# Edits to a minibinder against L-dopachrome isomerase

A small alanine, in the loop just past a helix of the target, lies where the strands of the starting binder converge. The target is L-dopachrome isomerase from a Verrucomicrobiota bacterium, and the binder is a 92-residue miniprotein.

Target sequence: MPYLLIRTNRQISEAEQSSLLAEASQIVATSLAKPEKYVMVGYEPTSALVFDSKPDPAVFLDLRSIGIPEPARKTIAGALAKCMVERLDVSADRVYLVMTDVPAKHWGQGETTFG

Starting binder: DDEIEIYSDDFGDFVQVEYENKDGDFYIGVVYYEKDEDGEEQLMFQVNIYPADGSFENLKSNDLEEVKDFLDSYDEEFMDFIEEAVEELKSR

Modelled complex:
């Protein structure tokens, strides 16, 4: 069950947001070998985001998933960073990703949990 | 070095197997049901390979022979784990 949250001070059109979300969803599904029907991706633009004391374009990615194998993590990070650079026109050195491996019993769906 | 991890939950409709060979190449296989364009259930396979050299290879297919052909170029032993995943999925 992957969830990716894209937080950025980059403003893009609704059409560009739709394309970004679709590509990010495919990247997460492919990189983690998860069925895409379980992938959730959110885009949260912010009016204020500072990194290195500068308001220049930046992206913070929060990826949570039931199962993020260690060997896959560089593949995921590389693919997502490339997507952010190309779609959001940000410098790669201003793209950060946090990955959280979540136990299945800590992941709720409807009235129950996985695990 | 060989590690099989079957991962599923009570409400999940996929089975995942993981394998690391003696050379440090890591494999993930995911098997699940998906509806085709006619609304009929079909088996889908997602196979990811993370070789020790840091490259990445993958296949998504509804054709088990295509999966077998894909794995022929890598570690054919992983095909046994894919078949185990299919049997586990069908038992649910």
């Amino acid at each position: 069950m992957p969830y990716l949250l894209i937080r950025t001070n980059r403003q893009i059109s609704e059409a560009e947001q739709s394309s970004l979300l679709a590509e990010a969803s495919q990247i997460v599904a492919t990189s983690l070998a998860k069925p895409e029907k379980y992938v959730m991706v959110g885009y949260e633009p912010t009016s204020a985001l500072v990194f290195d004391s500068k308001p220049d374009p930046a992206v913070f990615l929060d990826l949570r998933s039931i199962g993020i194998p260690e060997p896959a993590r560089k593949t995921i990070a590389g693919a997502l960073a490339k997507c952010m650079v190309e779609r959001l026109d940000v410098s790669a050195d201003r793209v950060y990703l946090v990955m959280t491996d979540v136990p299945a019993k800590h992941w709720g769906q409807g009235e129950t949990t996985f695990g | 070095d060989d590690e099989i991890e079957i991962y599923s939950d009570d409400f999940g409709d996929f089975v995942q197997v993981e394998y690391e060979n003696k050379d440090g190449d890591f494999y993930i296989g995911v098997v699940y049901y998906e509806k085709d364009e006619d609304g009929e259930e079909q088996l889908m396979f997602q196979v990811n390979i993370y070789p020790a050299d840091g490259s990445f290879e993958n296949l998504k297919s509804n054709d088990l022979e295509e999966v077998k052909d894909f794995l022929d170029s890598y570690d054919e032993e992983f095909m046994d784990f894919i078949e185990e995943a299919v049997e586990e999925l069908k038992s649910r």

All structures and binding outcomes here come from prediction, and none is measured. Each step applies script-chosen edits to the parent, the best binder up to that point.

## The F114 patch and the helix end at T30

Step 1 introduces Y7D/D9Y, and predicted affinity is maintained. Binder Y7 packs against target I66, a contact that aspartate gives up. Meanwhile Y9 extends the reach of position 9 from target F114 alone to I66 and A104 as well. One ring may simply compensate for the other, and the parent stays.

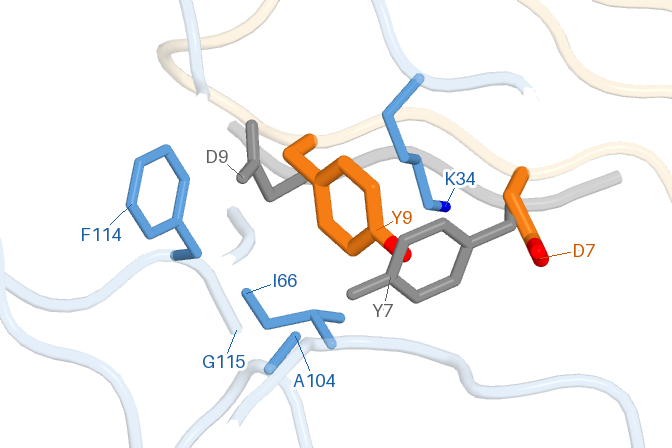
Y7D/D9Y beside target K34, I66, A104, F114 and G115, with old side chains in gray, new ones in orange and target residues in blue. In every panel, a dashed line is a polar contact in that particular model; only those that persist from model to model count as bonds in the text.

In step 2, the F11T/N48H variant's predicted affinity sinks far below the parent's. No reliable bound arrangement emerges. Binder F11 only grazes target Q109 and T113, whereas N48 hydrogen-bonds to the backbone of target T30 and rests against A33. A bulkier histidine may not fit there, although the edits are not separated.

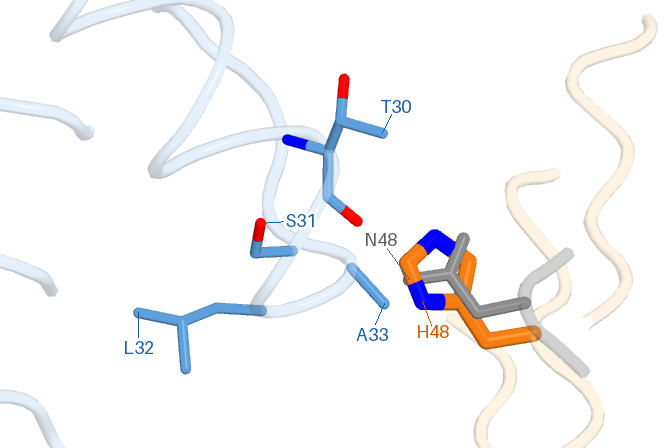
N48H with target T30, S31, L32 and A33.

In step 3, modelled binding of D9L/Q16D parallels that of the parent. Leucine loses the contact with target F114, and D16 only brushes target K34, to which Q16 is hydrogen-bonded. The contacts do not explain why these losses are tolerated, and neither edit is kept.

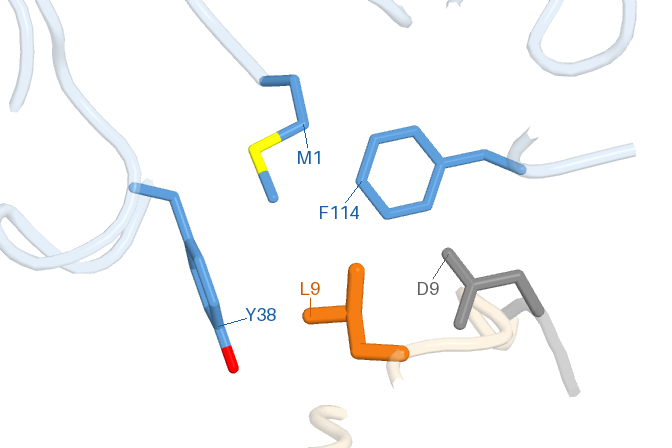
D9L with target M1, Y38 and F114, the old binder superposed on the new pose.

Step 4 introduces D9Y/N58I, and predicted affinity worsens. This time Y9 finds no stable partner in place of target F114. Binder I58 packs against target T30, which asparagine only skims, but binder Q46 comes away from target A33. Comparison with step 1 suggests that the placement of Y9 depends on the rest of the binder.

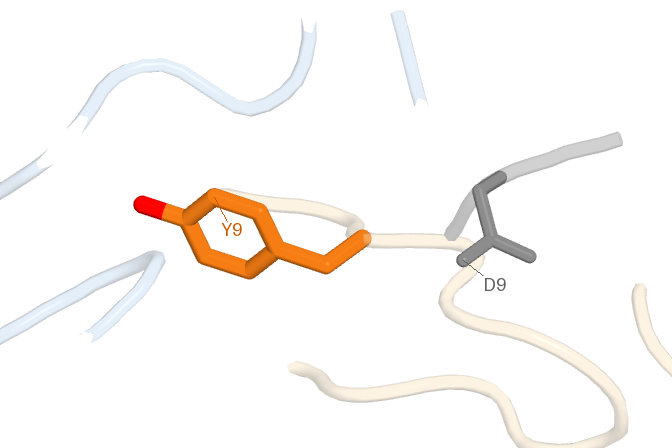
D9Y, with the old binder superposed on the new pose and no target residue near enough to draw.

## The sheet over A33

In step 5, the computed affinity of I28R/V86K rises above the parent's. Binder I28, on the third strand, packs against target A33 and P69. Arginine preserves that packing and adds hydrogen bonds to the backbone of target L32 and G67, despite the like charge of target K34 nearby. Its long stem and polar tip suit a nonpolar surface edged by backbone carbonyls. Helical position 86 has no lasting target contact before or after, so R28 is the likelier contributor. Both edits carry forward.

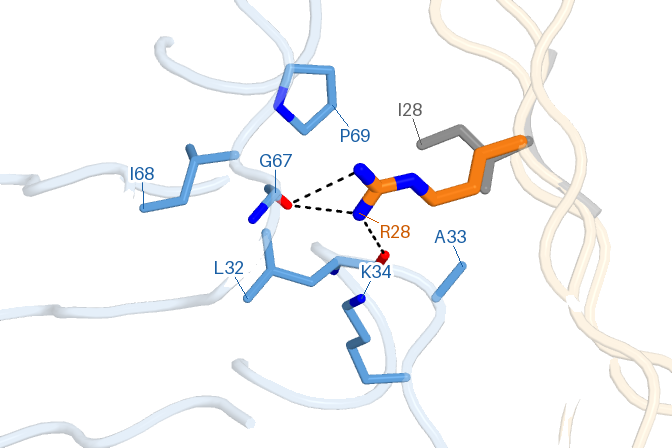
I28R among target L32, A33, K34, G67, I68 and P69.

In step 6, V30A/M44I outperforms the parent in predicted binding. Binder V30 packs against target A33 and P35, while alanine only grazes A33. Position 44 makes no stable target contact in either form. Binder Q16, however, gains a hydrogen bond to the backbone of target A33, so the smaller side chain may let the sheet settle closer. Neither edit is isolated, and the pair becomes the parent.

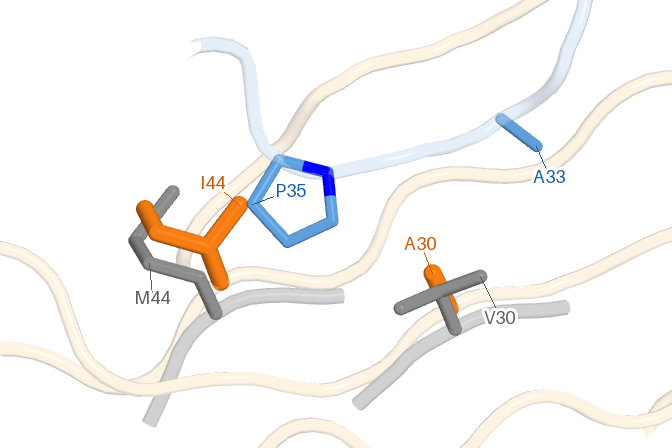
V30A/M44I with target A33 and P35.

Step 7 introduces R28N/F56Y/N58T, and predicted affinity holds level. Binder N28 keeps target A33 but loses P69, and bonds to the backbone of S31 instead of L32 and G67. Binder Y56 retains target T75 and releases T30, which binder T58 and Q46 now contact. Target A33 gains packing from binder A30 and loses it from N48. These exchanges appear to balance, and the parent stays.

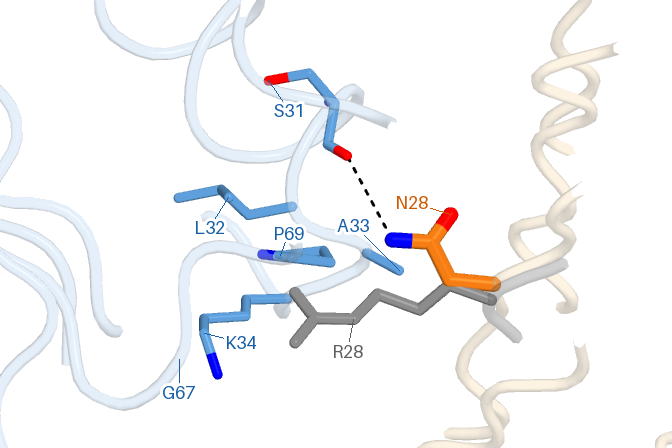
R28N with target S31, L32, A33, K34, G67 and P69.

In step 8, the expected affinity of F14L/Q46F/F56V falls far below the parent's. The complex cannot be placed with confidence. The edits remove the ring of binder F14 from target P35 and Y38, and that of F56 from T30 and T75, while putting a large ring at position 46 beside target A33. Any of these changes could disrupt the fit.

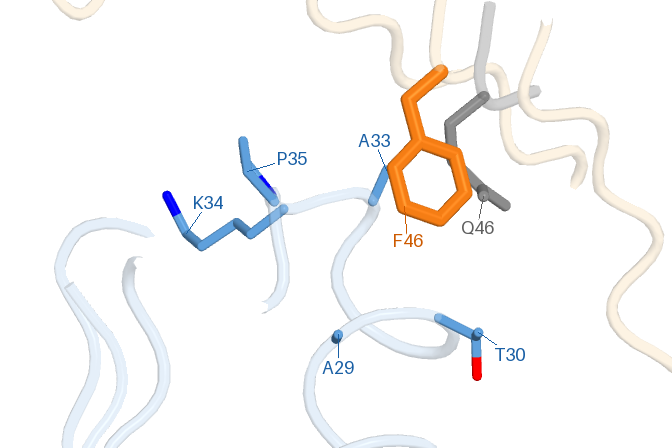
Q46F with target A29, T30, A33, K34 and P35.

## The binder's loops and the aromatic contacts

In step 9, F11M/F56L underperforms the parent in modelled binding. Binder M11 reaches target Y38 and F114, where phenylalanine has no stable contact in this parent. Binder L56 keeps target T75 but loses T30, and the backbone of binder G54 and S55 bonds to T75. Leucine may be too small to span both threonines, with nothing here taking over at T30 as in step 7.

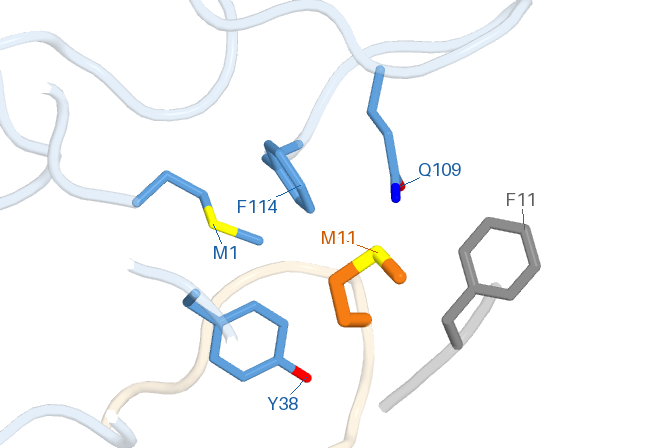
F11M with target M1, Y38, Q109 and F114, the old binder superposed on the new pose.

Step 10 introduces E5K/D9Y/L43I, and predicted affinity improves. Binder Y9 covers target I66, A104 and F114, a nonpolar patch better suited to a ring than to aspartate, and unlike in step 1, Y7 is still present. The backbone of binder Y33 gains a hydrogen bond to target K37, and binder Q46 bonds to the backbone of target A29 and K34. Positions 5 and 43 make no lasting target contact. Since D9Y brings no gain in steps 1 and 4, the credit belongs to the combination, which becomes the parent.

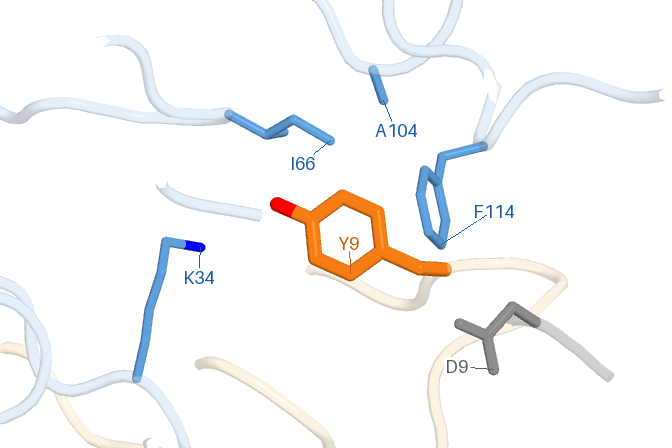
D9Y with target K34, I66, A104 and F114, the old binder superposed on the new pose.

In step 11, the computed affinity of Y9R/F26Y drops below the parent's. Binder R9 abandons the nonpolar patch, although F11 picks up target I66, and the bond from binder Y33 to target K37 disappears. Binder Y26 packs against target P69 and P71 just as phenylalanine does, which points to position 9 as the likelier cost.

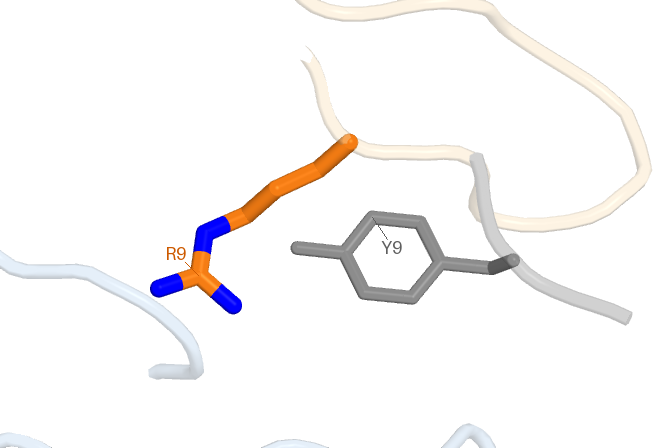
Y9R, with the old binder superposed on the new pose and no target residue near enough to draw.

In step 12, predicted binding of E18Q/F26R/F56D trails the parent by a wide margin. No dependable pose is obtained. Binder E18 only brushes target P69, but F26 lies against P69 and P71, and F56 against T30 and T75. Replacing both rings with charged groups probably removes much of the nonpolar packing on this side.

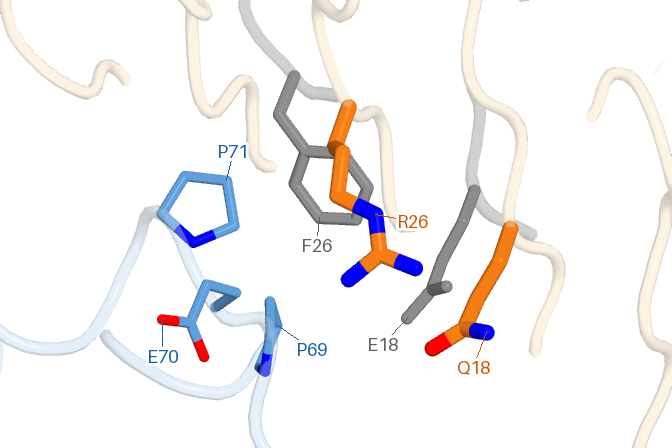
E18Q/F26R with target P69, E70 and P71.

Step 13 introduces Y9F/N48D/Y50W, and predicted affinity worsens. Binder F9 keeps target I66 and F114 but loses A104. Binder D48 moves its hydrogen bond from the backbone of target T30 to that of A33. Binder W50 retains target P71 and A72, adds P69 and bonds to T75, but gives up the tyrosine's bond to the S31 backbone. Elsewhere, binder Q16 gains target L32, N58 gains T30, and F11 leaves F114. The original bonds to the helix end may matter more than their replacements.

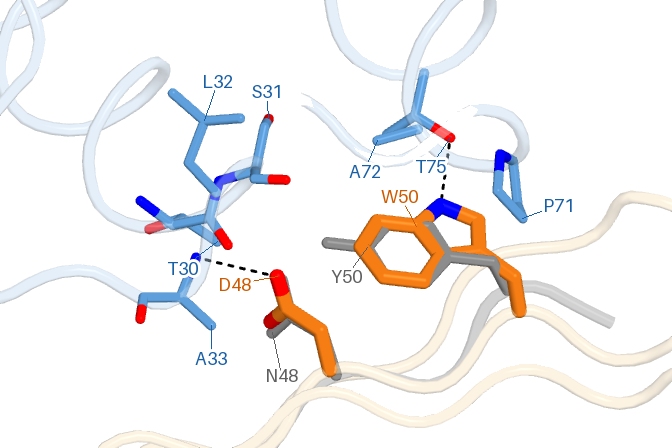
N48D/Y50W with target T30, S31, L32, A33, P71, A72 and T75.

## The prolines and the K34 loop

In step 14, the modelled affinity of D10M/F26V/R28I sinks far below the parent's. Binder V26 reaches target P71 but no longer P69, and I28 keeps the arginine's packing without its backbone hydrogen bonds. Binder M10 loses the aspartate's faint contact with target F114 and G115. Binder Y9 leaves target F114 and bonds to K34, while Q46 loses its bond to the K34 backbone. New contacts from binder F11 to target M1 and from Q16 to L32 evidently do not compensate.

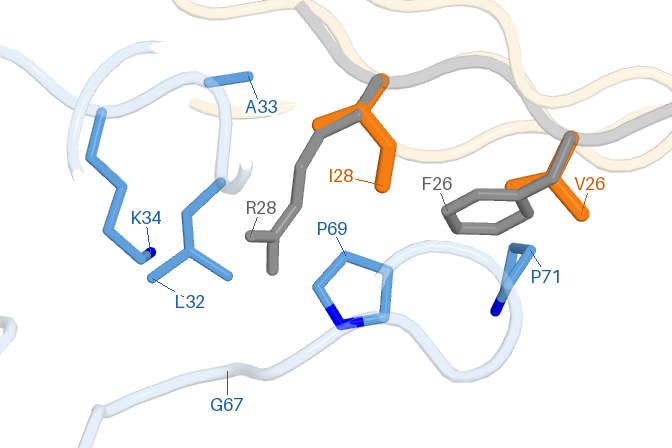
F26V/R28I with target L32, A33, K34, G67, P69 and P71.

In step 15, A30E/F56L greatly underperforms the parent in predicted binding. Binder E30 packs against target A33 and K34 and forms a salt bridge with the lysine. However, binder Q16 loses its bonds to both residues, and Q46 loses its bond to the K34 backbone, so glutamate may crowd out its neighbours. As in step 9, binder L56 lets go of target T30 while G54 bonds to T75, and this may share the cost.

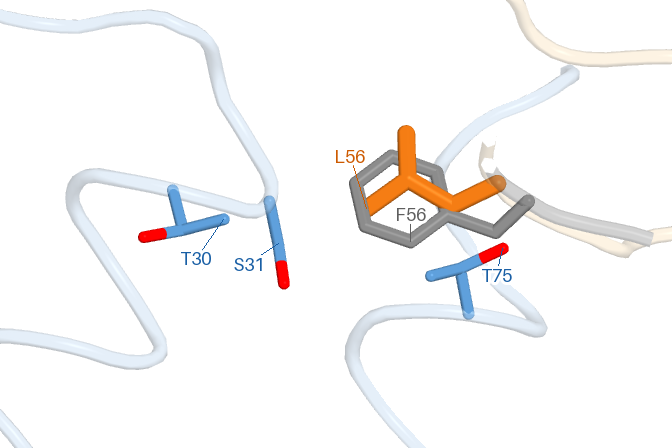
F56L with target T30, S31 and T75.

Step 16 introduces F14N/E18K/R28Q, and predicted affinity worsens sharply. Binder N14 keeps target P35 but loses Y38. Binder Q28 retains target L32 and A33 without reaching G67 or P69, and K18 loses the glutamate's light contact with P69. The bonds from binder Q16 and Q46 to target K34 also break. Because a shorter amide at position 28 is tolerated in step 7, the missing ring at 14 is a plausible cause.

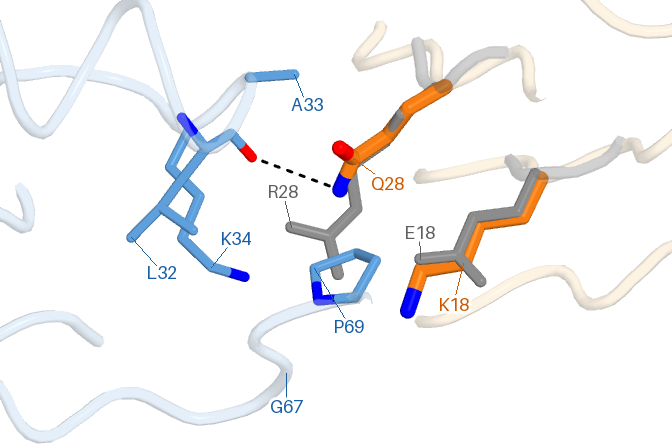
E18K/R28Q with target L32, A33, K34, G67 and P69.

In step 17, the expected affinity of D10E/F26E/Y50F lies far below the parent's. The bound position is too uncertain to yield contacts. Binder E26 would put a charge where a ring covers target P69 and P71, and F50 lacks the hydroxyl that bonds to the target S31 backbone. Position 10 is peripheral, making these two the stronger suspects.

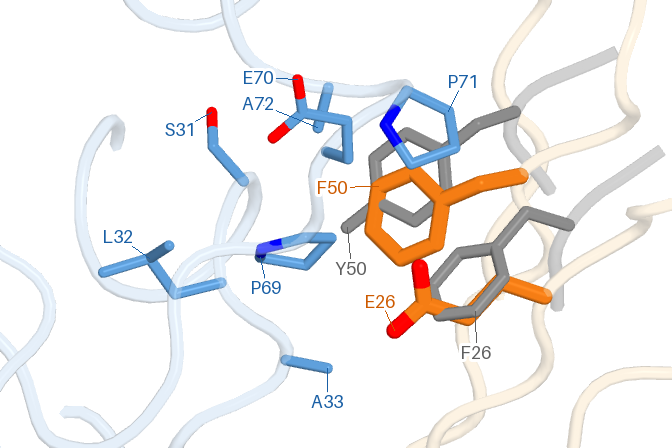
F26E/Y50F with target S31, L32, A33, P69, E70, P71 and A72.

In step 18, modelled binding of F14V/Y32R falls well short of the parent's, by a large margin. Both new side chains still touch target P35, but binder V14, like N14, misses Y38. Binder Y9 also loses target F114, Q16 its bond to the A33 backbone, and Y33 its bond to K37. Removing the two rings around P35 may loosen this whole side of the interface.

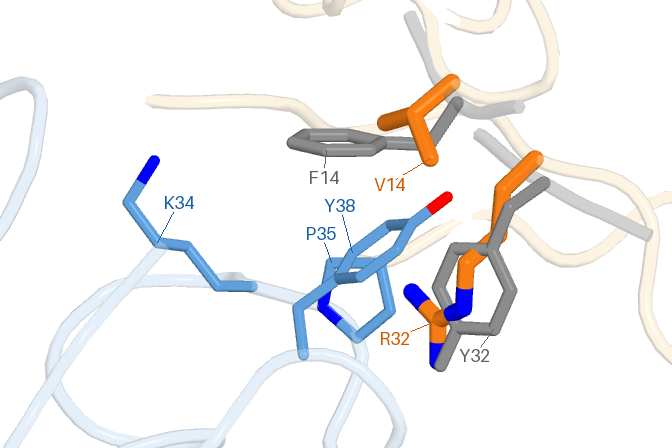
F14V/Y32R with target K34, P35 and Y38.

Step 19 introduces F11S/Q46F, and predicted affinity worsens. Binder F11 packs against target T112 and F114 in this parent, whereas serine only grazes Y38 and Q109. Binder F46 spreads over target A29, T30, A33 and K34 but cannot make the glutamine's backbone hydrogen bonds. Binder D13 loses its salt bridge with target K37 and its side-chain bond to Y38. New contacts from binder Y9 to target M1 and from the G12 backbone to Y38 appear insufficient to offset these losses.

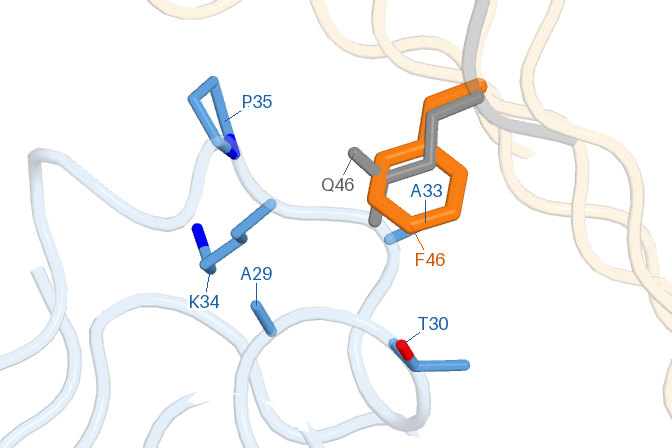
Q46F with target A29, T30, A33, K34 and P35.

## The interface as a whole

The best design is the step 10 variant, carrying E5K/D9Y/I28R/V30A/L43I/M44I/V86K. Its predicted binding is far better than that of the starting binder, and its interface is modelled with confidence.

Final binder: DDEIKIYSYDFGDFVQVEYENKDGDFYRGAVYYEKDEDGEEQIIFQVNIYPADGSFENLKSNDLEEVKDFLDSYDEEFMDFIEEAKEELKSR

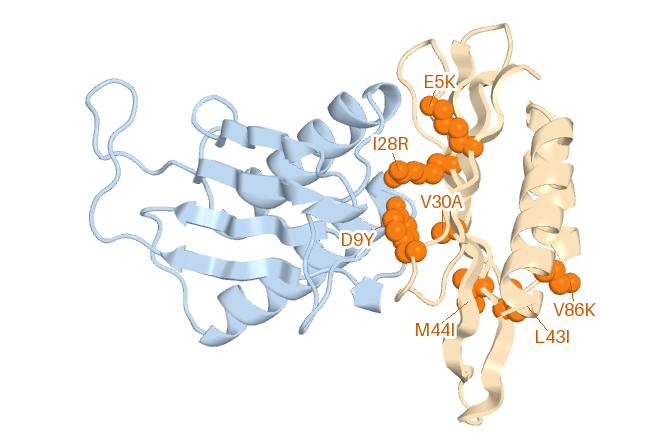
The final complex, with the target in pale blue, the binder in pale orange and side chains that differ from the start as orange spheres.

The predictions favor polar side chains that reach the target backbone from A29 to K34. Binder Q16, R28, Q46, N48 and Y50 supply these hydrogen bonds, with R28 also reaching target G67 and a small A30 apparently leaving room over target A33. Binder D13 and the Y33 backbone engage target K37, and D13 also bonds to Y38.

Around this centre, the predictions favor aromatic rings. Binder Y9 and F11 cover the target F114 patch, F14 spans P35 and Y38, Y32 rests on P35, F26 covers P69 and P71, Y50 lies on P71 and A72, and F56 bridges T30 and T75.

Because every step combines edits, these preferences are inferences. The predictions disfavor smaller or charged replacements for the rings at binder positions 14, 26 and 56, and bulkier residues at 46 and 48. They also disfavor glutamate at 30, whose salt bridge comes with the loss of neighbouring hydrogen bonds.